The target is the contractile injection system tube protein N-terminal domain-containing protein from a Planctomycetota bacterium.

Target sequence: MQENLNELVKAELTHLDTLETVTVDWNPNKYTVSKRRQLTAAGMRGASPAPCEEHFSTQLFLDSTRRAPQERNLRELAQKLEGWMDADSAAGLPPRIVFLWGPFRFAGYIEQLDEEWVRFDPDGTPVRGFIQLQMRG

Starting minibinder: MLTEKQIDIIAEFVVDALALEGIEISKEEVKEQVRKLGNKVEIDSINGYLEFFIFVTLNDLYDIGKLSEEEVDFFEKNGLKYYLKNQ

All structures and binding outcomes described here were predicted computationally rather than measured.

## Variant 1: K36R and F75L

Binder K36, in helix 2, lay against target V118 and hydrogen-bonded to its backbone, while F75, in helix 4, had no steady target contact. For K36R with F75L, the model expected binding to hold, and the starting design remained the reference. R36 kept the hydrogen bond but not the packing, and L75 stayed out of the interface. One long, basic side chain could apparently stand in for another.

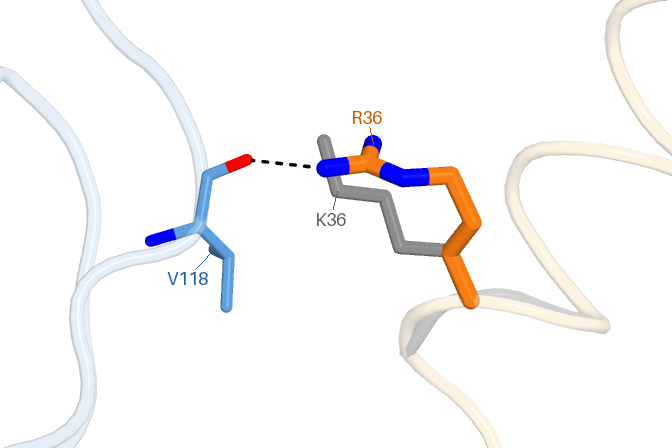
K36R beside target V118, with the old side chain gray, the new one orange and target residues blue. These views use one predicted model apiece and draw its polar contacts as dashes; a bond that most other predictions lack is treated as absent in the text.

## Variant 2: K36Y and D63Y

Binder K36 was again the residue against V118. Binder D63, in helix 3, touched target T65 and formed salt bridges with R72 and R119, close to the like charge of D121. With both changed to tyrosine, predicted binding improved, and this variant became the reference.

Y36 rested on V118 without the hydrogen bond, and Y63 lay against T65, R72 and R119. Elsewhere, binder V56 reached target F61, and binder N86 met W26 and the backbone of N27. An aromatic ring plausibly suits the nonpolar valine, but neither edit could be credited alone.

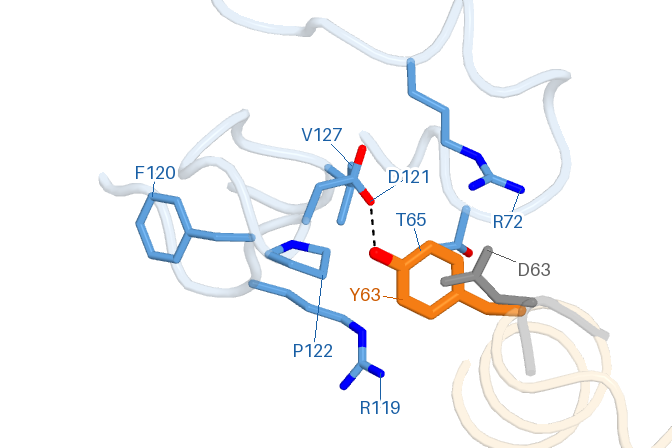
D63Y among target T65, R72, R119 and D121.

## Variant 3: Y63D and V72A

Binder Y63 lay against target T65, R72 and R119, and binder V72, in helix 4, touched target R66. In predicted binding, Y63D with V72A was neither a gain nor a loss relative to the reference, which stayed. D63 recovered its salt bridges, and A72 still reached R66. Either a ring or a carboxylate seemed acceptable beside the arginines, hinting that Y36 had mattered more in the previous gain.

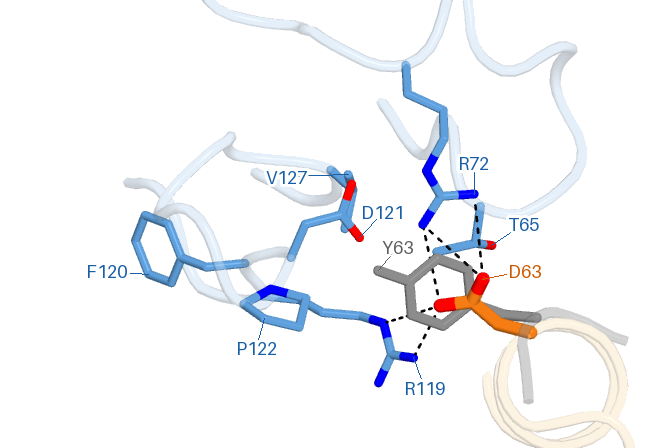
Y63D among target T65, R72, R119 and D121.

## Variant 4: V41P and V72A

Binder V41, in the loop after helix 2, sat against target F130, and binder V72 against R66. Put simply, V41P with V72A was predicted to make the binder stick far less tightly. The model could not place this variant reliably, so its contacts were unknown. Since V72A had just been tolerated, proline was the likelier cause, perhaps by distorting a loop whose neighbouring residues hydrogen-bonded to target Q59 through their backbone.

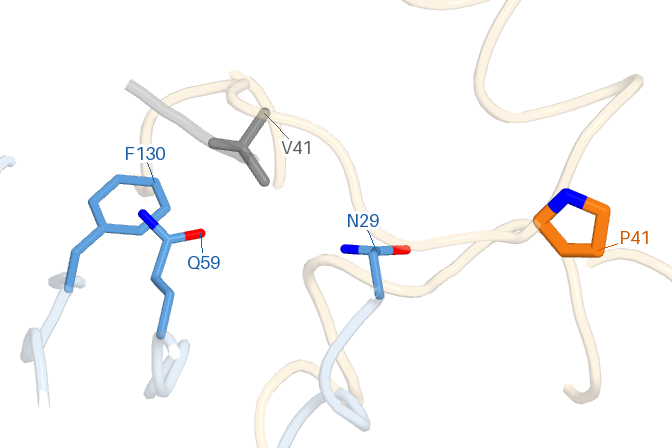
V41P near target N29, Q59 and F130, with the variant laid onto the earlier design's pose.

## Variant 5: L37I and K40H

In the binder's helix 2, L37 covered target V118 and F130. K40 touched both as well, formed a salt bridge with E116 and hydrogen-bonded to Q59 through its backbone. The model judged the L37I and K40H variant detrimental to binding. I37 only grazed R128 and F130, while H40 left V118 and traded the salt bridge for a hydrogen bond. Poorer nonpolar coverage and the missing charge pair could each have contributed.

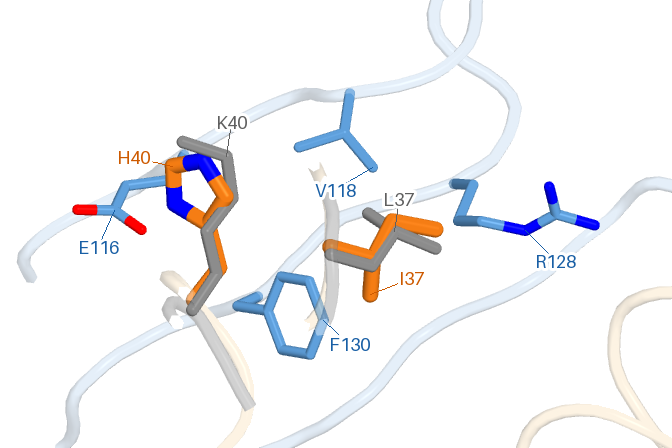
K40H and L37I facing target E116, V118, R128 and F130.

## Variant 6: L37F and F55L

Binder L37 bridged target V118 and F130, and F55, in helix 3, bridged W26 and F61. With L37F and F55L, binding dropped sharply, per the model. F37 kept only V118, L55 kept only W26, and binder E51 also lost W26. Exchanging leucine and phenylalanine preserved hydrophobicity but left two target aromatics less covered, suggesting that shape mattered too.

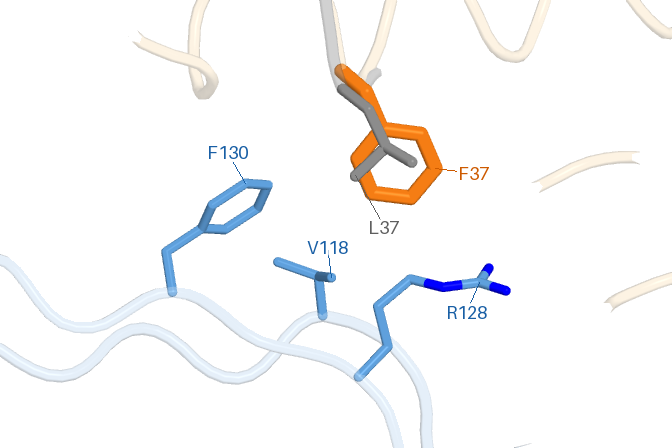
L37F beside target V118, R128 and F130.

## Variant 7: F55N and N59D

Binder F55 lay across target W26 and F61, and N59, a turn further along, hydrogen-bonded to target D63 and R66. For F55N with N59D, the model expected binding to fall steeply. N55 lost F61. D59 gained a salt bridge with R66 but put a negative charge beside the target's D63. That repulsion and a small polar residue on an aromatic patch probably outweighed the new charge pair.

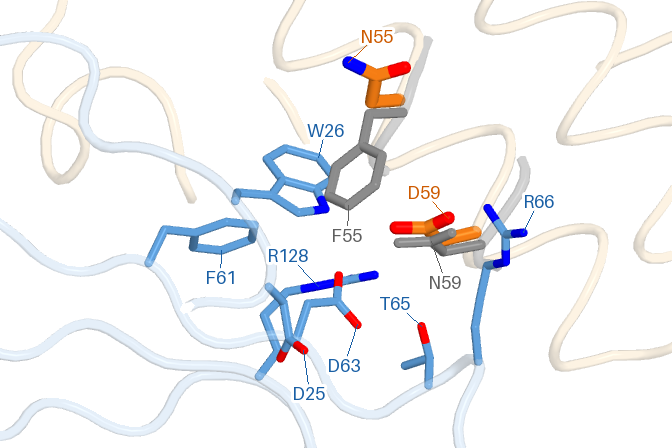
N59D and F55N near target W26, F61, D63 and R66.

## Variant 8: I43L and F55M

Binder I43, in the loop, touched target N29, and F55 touched W26 and F61. On changing them to leucine and methionine, predicted binding suffered. L43 kept N29, but M55 reached only W26, and binder V56 also lost F61. In the loop, the backbone hydrogen bond of binder E42 moved from Q59 to N29. Methionine seemed a poor substitute for the ring, though the loop change may have shared the cost.

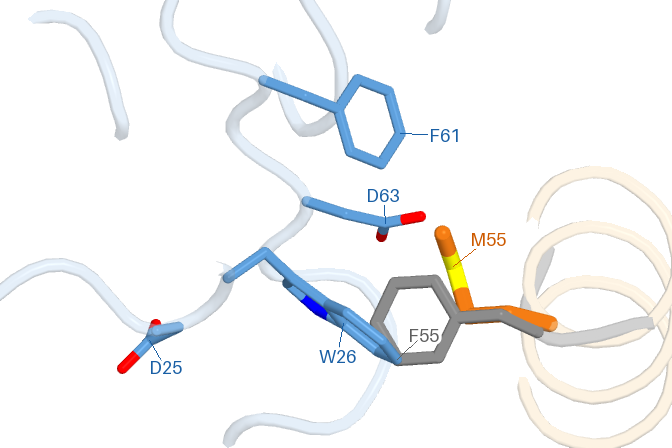
F55M beside target D25, W26, F61 and D63.

## Variant 9: Q33Y and D73R

Binder Q33, in helix 2, just brushed target R128, and D73, in helix 4, formed a salt bridge with R66. In predicted binding, Q33Y with D73R was a step backward from the reference. Y33 gained a hydrogen bond to R128, but R73 now faced another arginine, and binder F55 slipped off F61. Turning attraction to R66 into repulsion was the most likely explanation.

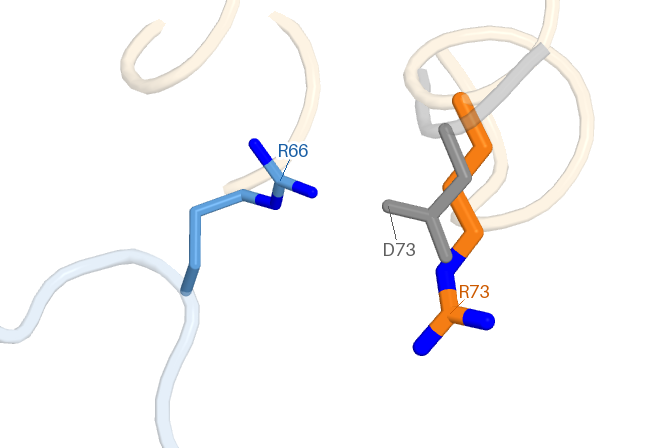
D73R beside target R66.

## Variant 10: F52I and Y63F

Binder F52, in helix 3, shared target W26 and F61 with F55, and Y63 lay against T65, R72 and R119. F52I with Y63F was predicted to make the binder hold on much less tightly. No trustworthy bound arrangement emerged, so contacts could not explain the result. Losing the ring at 52 or the hydroxyl at 63 might have been responsible.

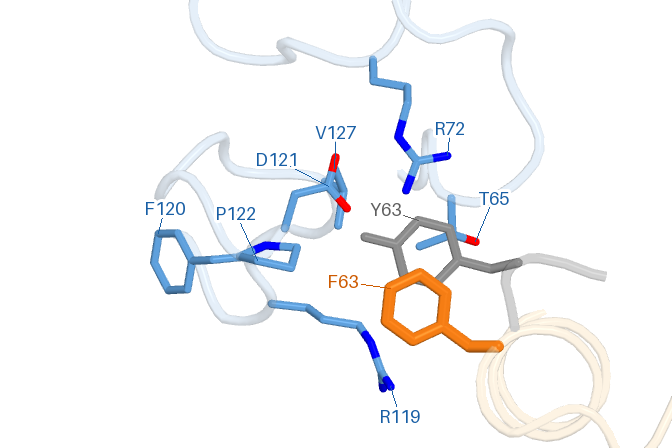
Y63F among target T65, R72, R119 and D121.

## Variant 11: E42L and E76A

Binder E42 touched target Q59 and hydrogen-bonded to it through its backbone, while E76, in helix 4, formed a salt bridge with R66. The model's verdict on E42L with E76A was unfavorable. L42 kept the Q59 contacts and added K30, whereas A76 no longer engaged the target. The evident loss was the salt bridge, again suggesting that R66 preferred acidic neighbours.

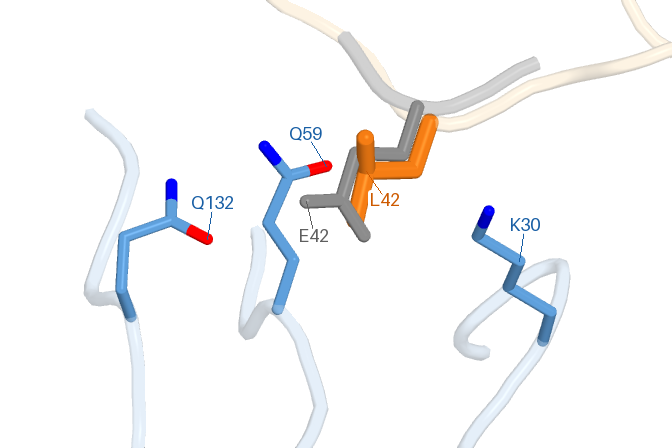
E42L near target K30, Q59 and Q132.

## Variant 12: F52I and N86T

Binder F52 sat on target W26 and F61. N86, near the binder's C-terminus, touched W26 and N27 and hydrogen-bonded to the latter's backbone. With F52I and N86T, modelled binding dropped heavily. I52 still reached both aromatics, while T86 had no steady contact. Variant 3 had shed N86 contacts without harm, so suspicion fell on F52I, now present in two large losses. A branched side chain may fit the aromatics, or the binder's own core, less well than a flat ring.

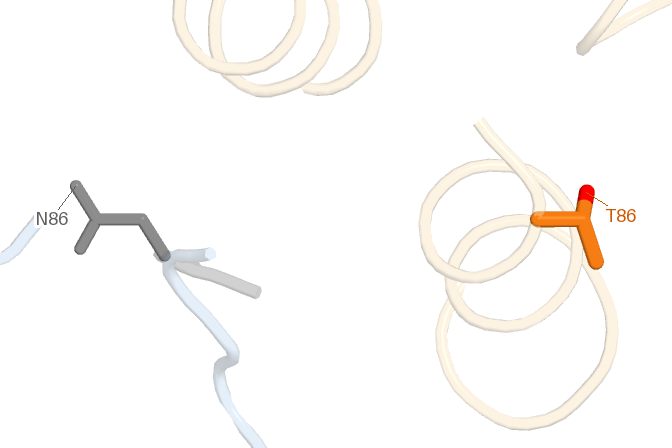
N86T, with the old binder laid onto the new pose and no target residue close enough to be drawn.

## Variant 13: K40Q and V41Y

Binder K40 paired with target E116 and touched V118 and F130, and V41 also touched F130. For K40Q with V41Y, the model expected a large fall in binding. Q40 lost the salt bridge and V118. Y41 reached W26, Q59, F61 and F130, but binder E42 moved off Q59 toward N29 and K30. The bulky ring may have displaced the loop, and its extra contacts did not rescue the variant.

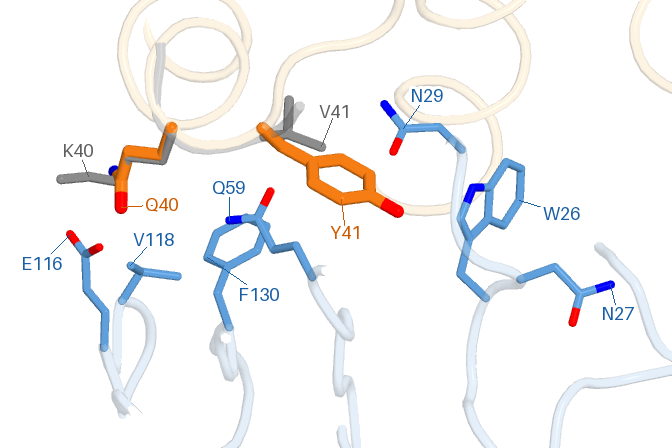
K40Q and V41Y near target W26, Q59, E116, V118 and F130.

## Variant 14: E42H and Q87L

Binder E42 lay against target Q59, and the terminal Q87 only skimmed L8, K10 and W26. With E42H and Q87L, predicted binding suffered. H42 kept Q59 and added a backbone hydrogen bond to N29, while L87 made no steady contact and binder N86 let go of W26 and N27. Since similar changes in the tail had been harmless before, the contacts offered no clear explanation.

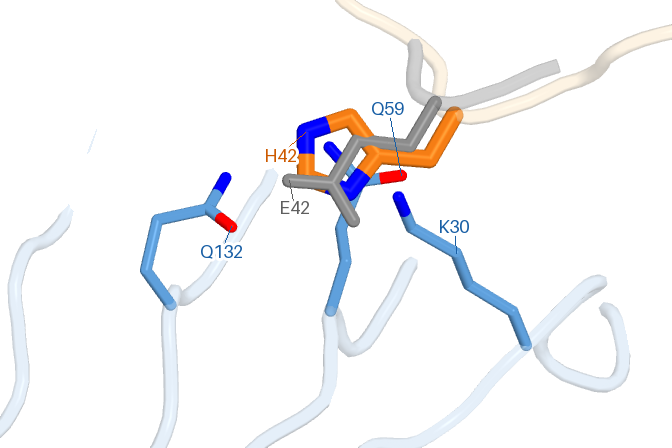
E42H near target K30, Q59 and Q132.

## Variant 15: E42A and E51R

Binder E42 held target Q59 through its backbone, and E51, in helix 3, leaned on W26. In predicted binding, E42A with E51R was about level with the reference, which was kept. A42 preserved the Q59 contacts and R51 still touched W26. Neither acidic group seemed essential: position 42 bonded through its main chain, and a long side chain of either charge could rest on the tryptophan.

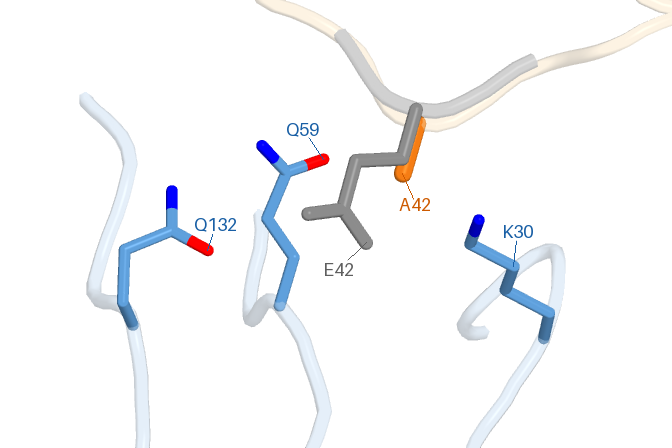
E42A near target K30, Q59 and Q132.

## Variant 16: F55M and V56A

Binder F55 covered target W26 and F61, and V56 also touched F61. Put simply, F55M with V56A was predicted to loosen the binder's grip greatly. M55 kept only W26, and A56 merely grazed R128, so neither reached F61. Every replacement of F55 had lost that contact and come with weaker predicted binding, although none was tested alone.

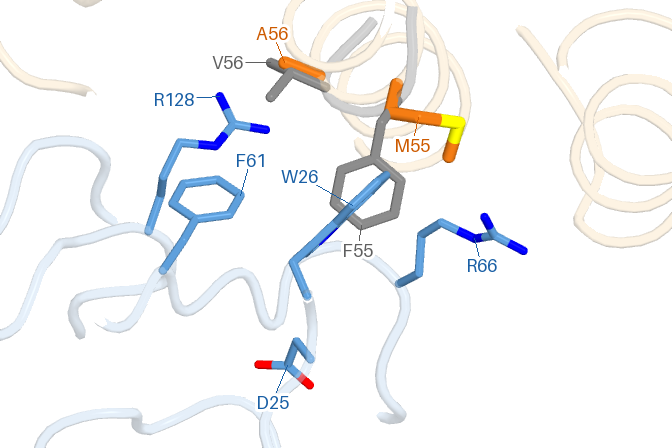
F55M and V56A near target W26, F61 and R128.

## Variant 17: I54L and Y63D

Binder I54, in helix 3, had no steady target contact, and Y63 lay against T65, R72 and R119. The model judged I54L with Y63D beneficial to binding, and this variant became the reference.

D63 regained its salt bridges with R72 and R119, still near D121, while binder N86 left W26 and N27. L54 stayed out of the interface. Y63D had been neutral alongside V72A, so leucine may have helped through the helix or the binder's internal packing, but the contacts did not settle this.

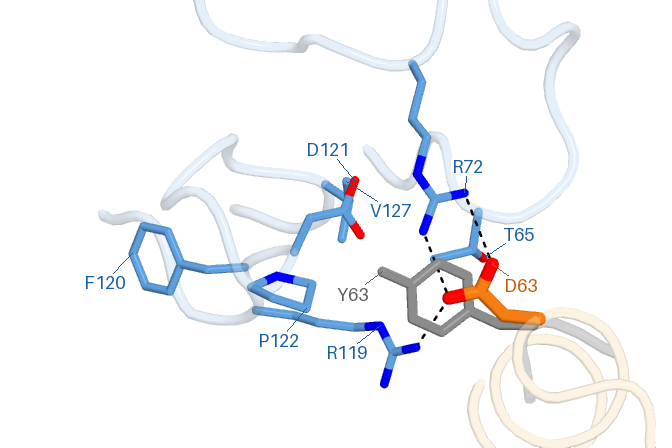
Y63D among target T65, R72, R119 and D121.

## What the predictions favor

The best design was variant 17, which carried only K36Y and I54L relative to the start. It had a confidently modelled interface and better predicted binding than the starting design.

Final sequence: MLTEKQIDIIAEFVVDALALEGIEISKEEVKEQVRYLGNKVEIDSINGYLEFFLFVTLNDLYDIGKLSEEEVDFFEKNGLKYYLKNQ

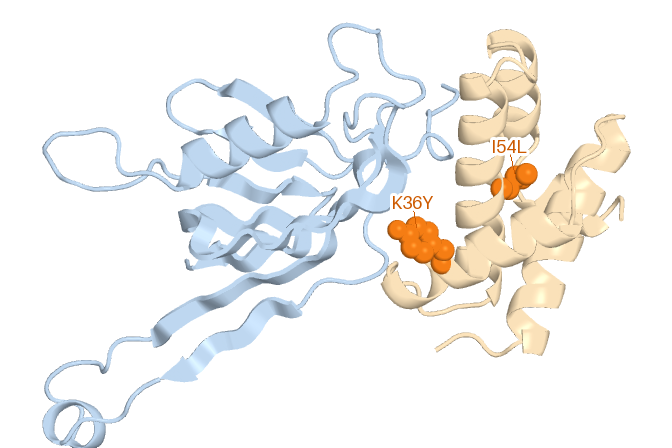
The final complex, with the target pale blue, the binder pale orange and side chains that differ from the start as orange spheres.

Because edits came in pairs, preferences at single positions remain inferences. The predictions favor well-fitted cover of two nonpolar patches: binder F52 and F55 on target W26 and F61, and binder Y36, L37 and V41 on target V118 and F130. Binder K40 adds a positive charge for E116, and the backbones of binder residues 40 and 42 hold Q59.

The target's arginines favor acidic partners: binder D73 and E76 for R66, and D60, left unedited, for R119 and R128. Binder 63 accepts aspartate or tyrosine beside R72 and R119, while neutral N59 suits the spot between target D63 and R66. Alanine appears tolerated at 42 and 72, arginine at 51, and the tail's contacts look dispensable.

The predictions argue against losing the rings at 52 and 55, reshaping L37, neutralizing K40, putting proline or a bulky ring at 41, and placing like charges beside target D63 or R66.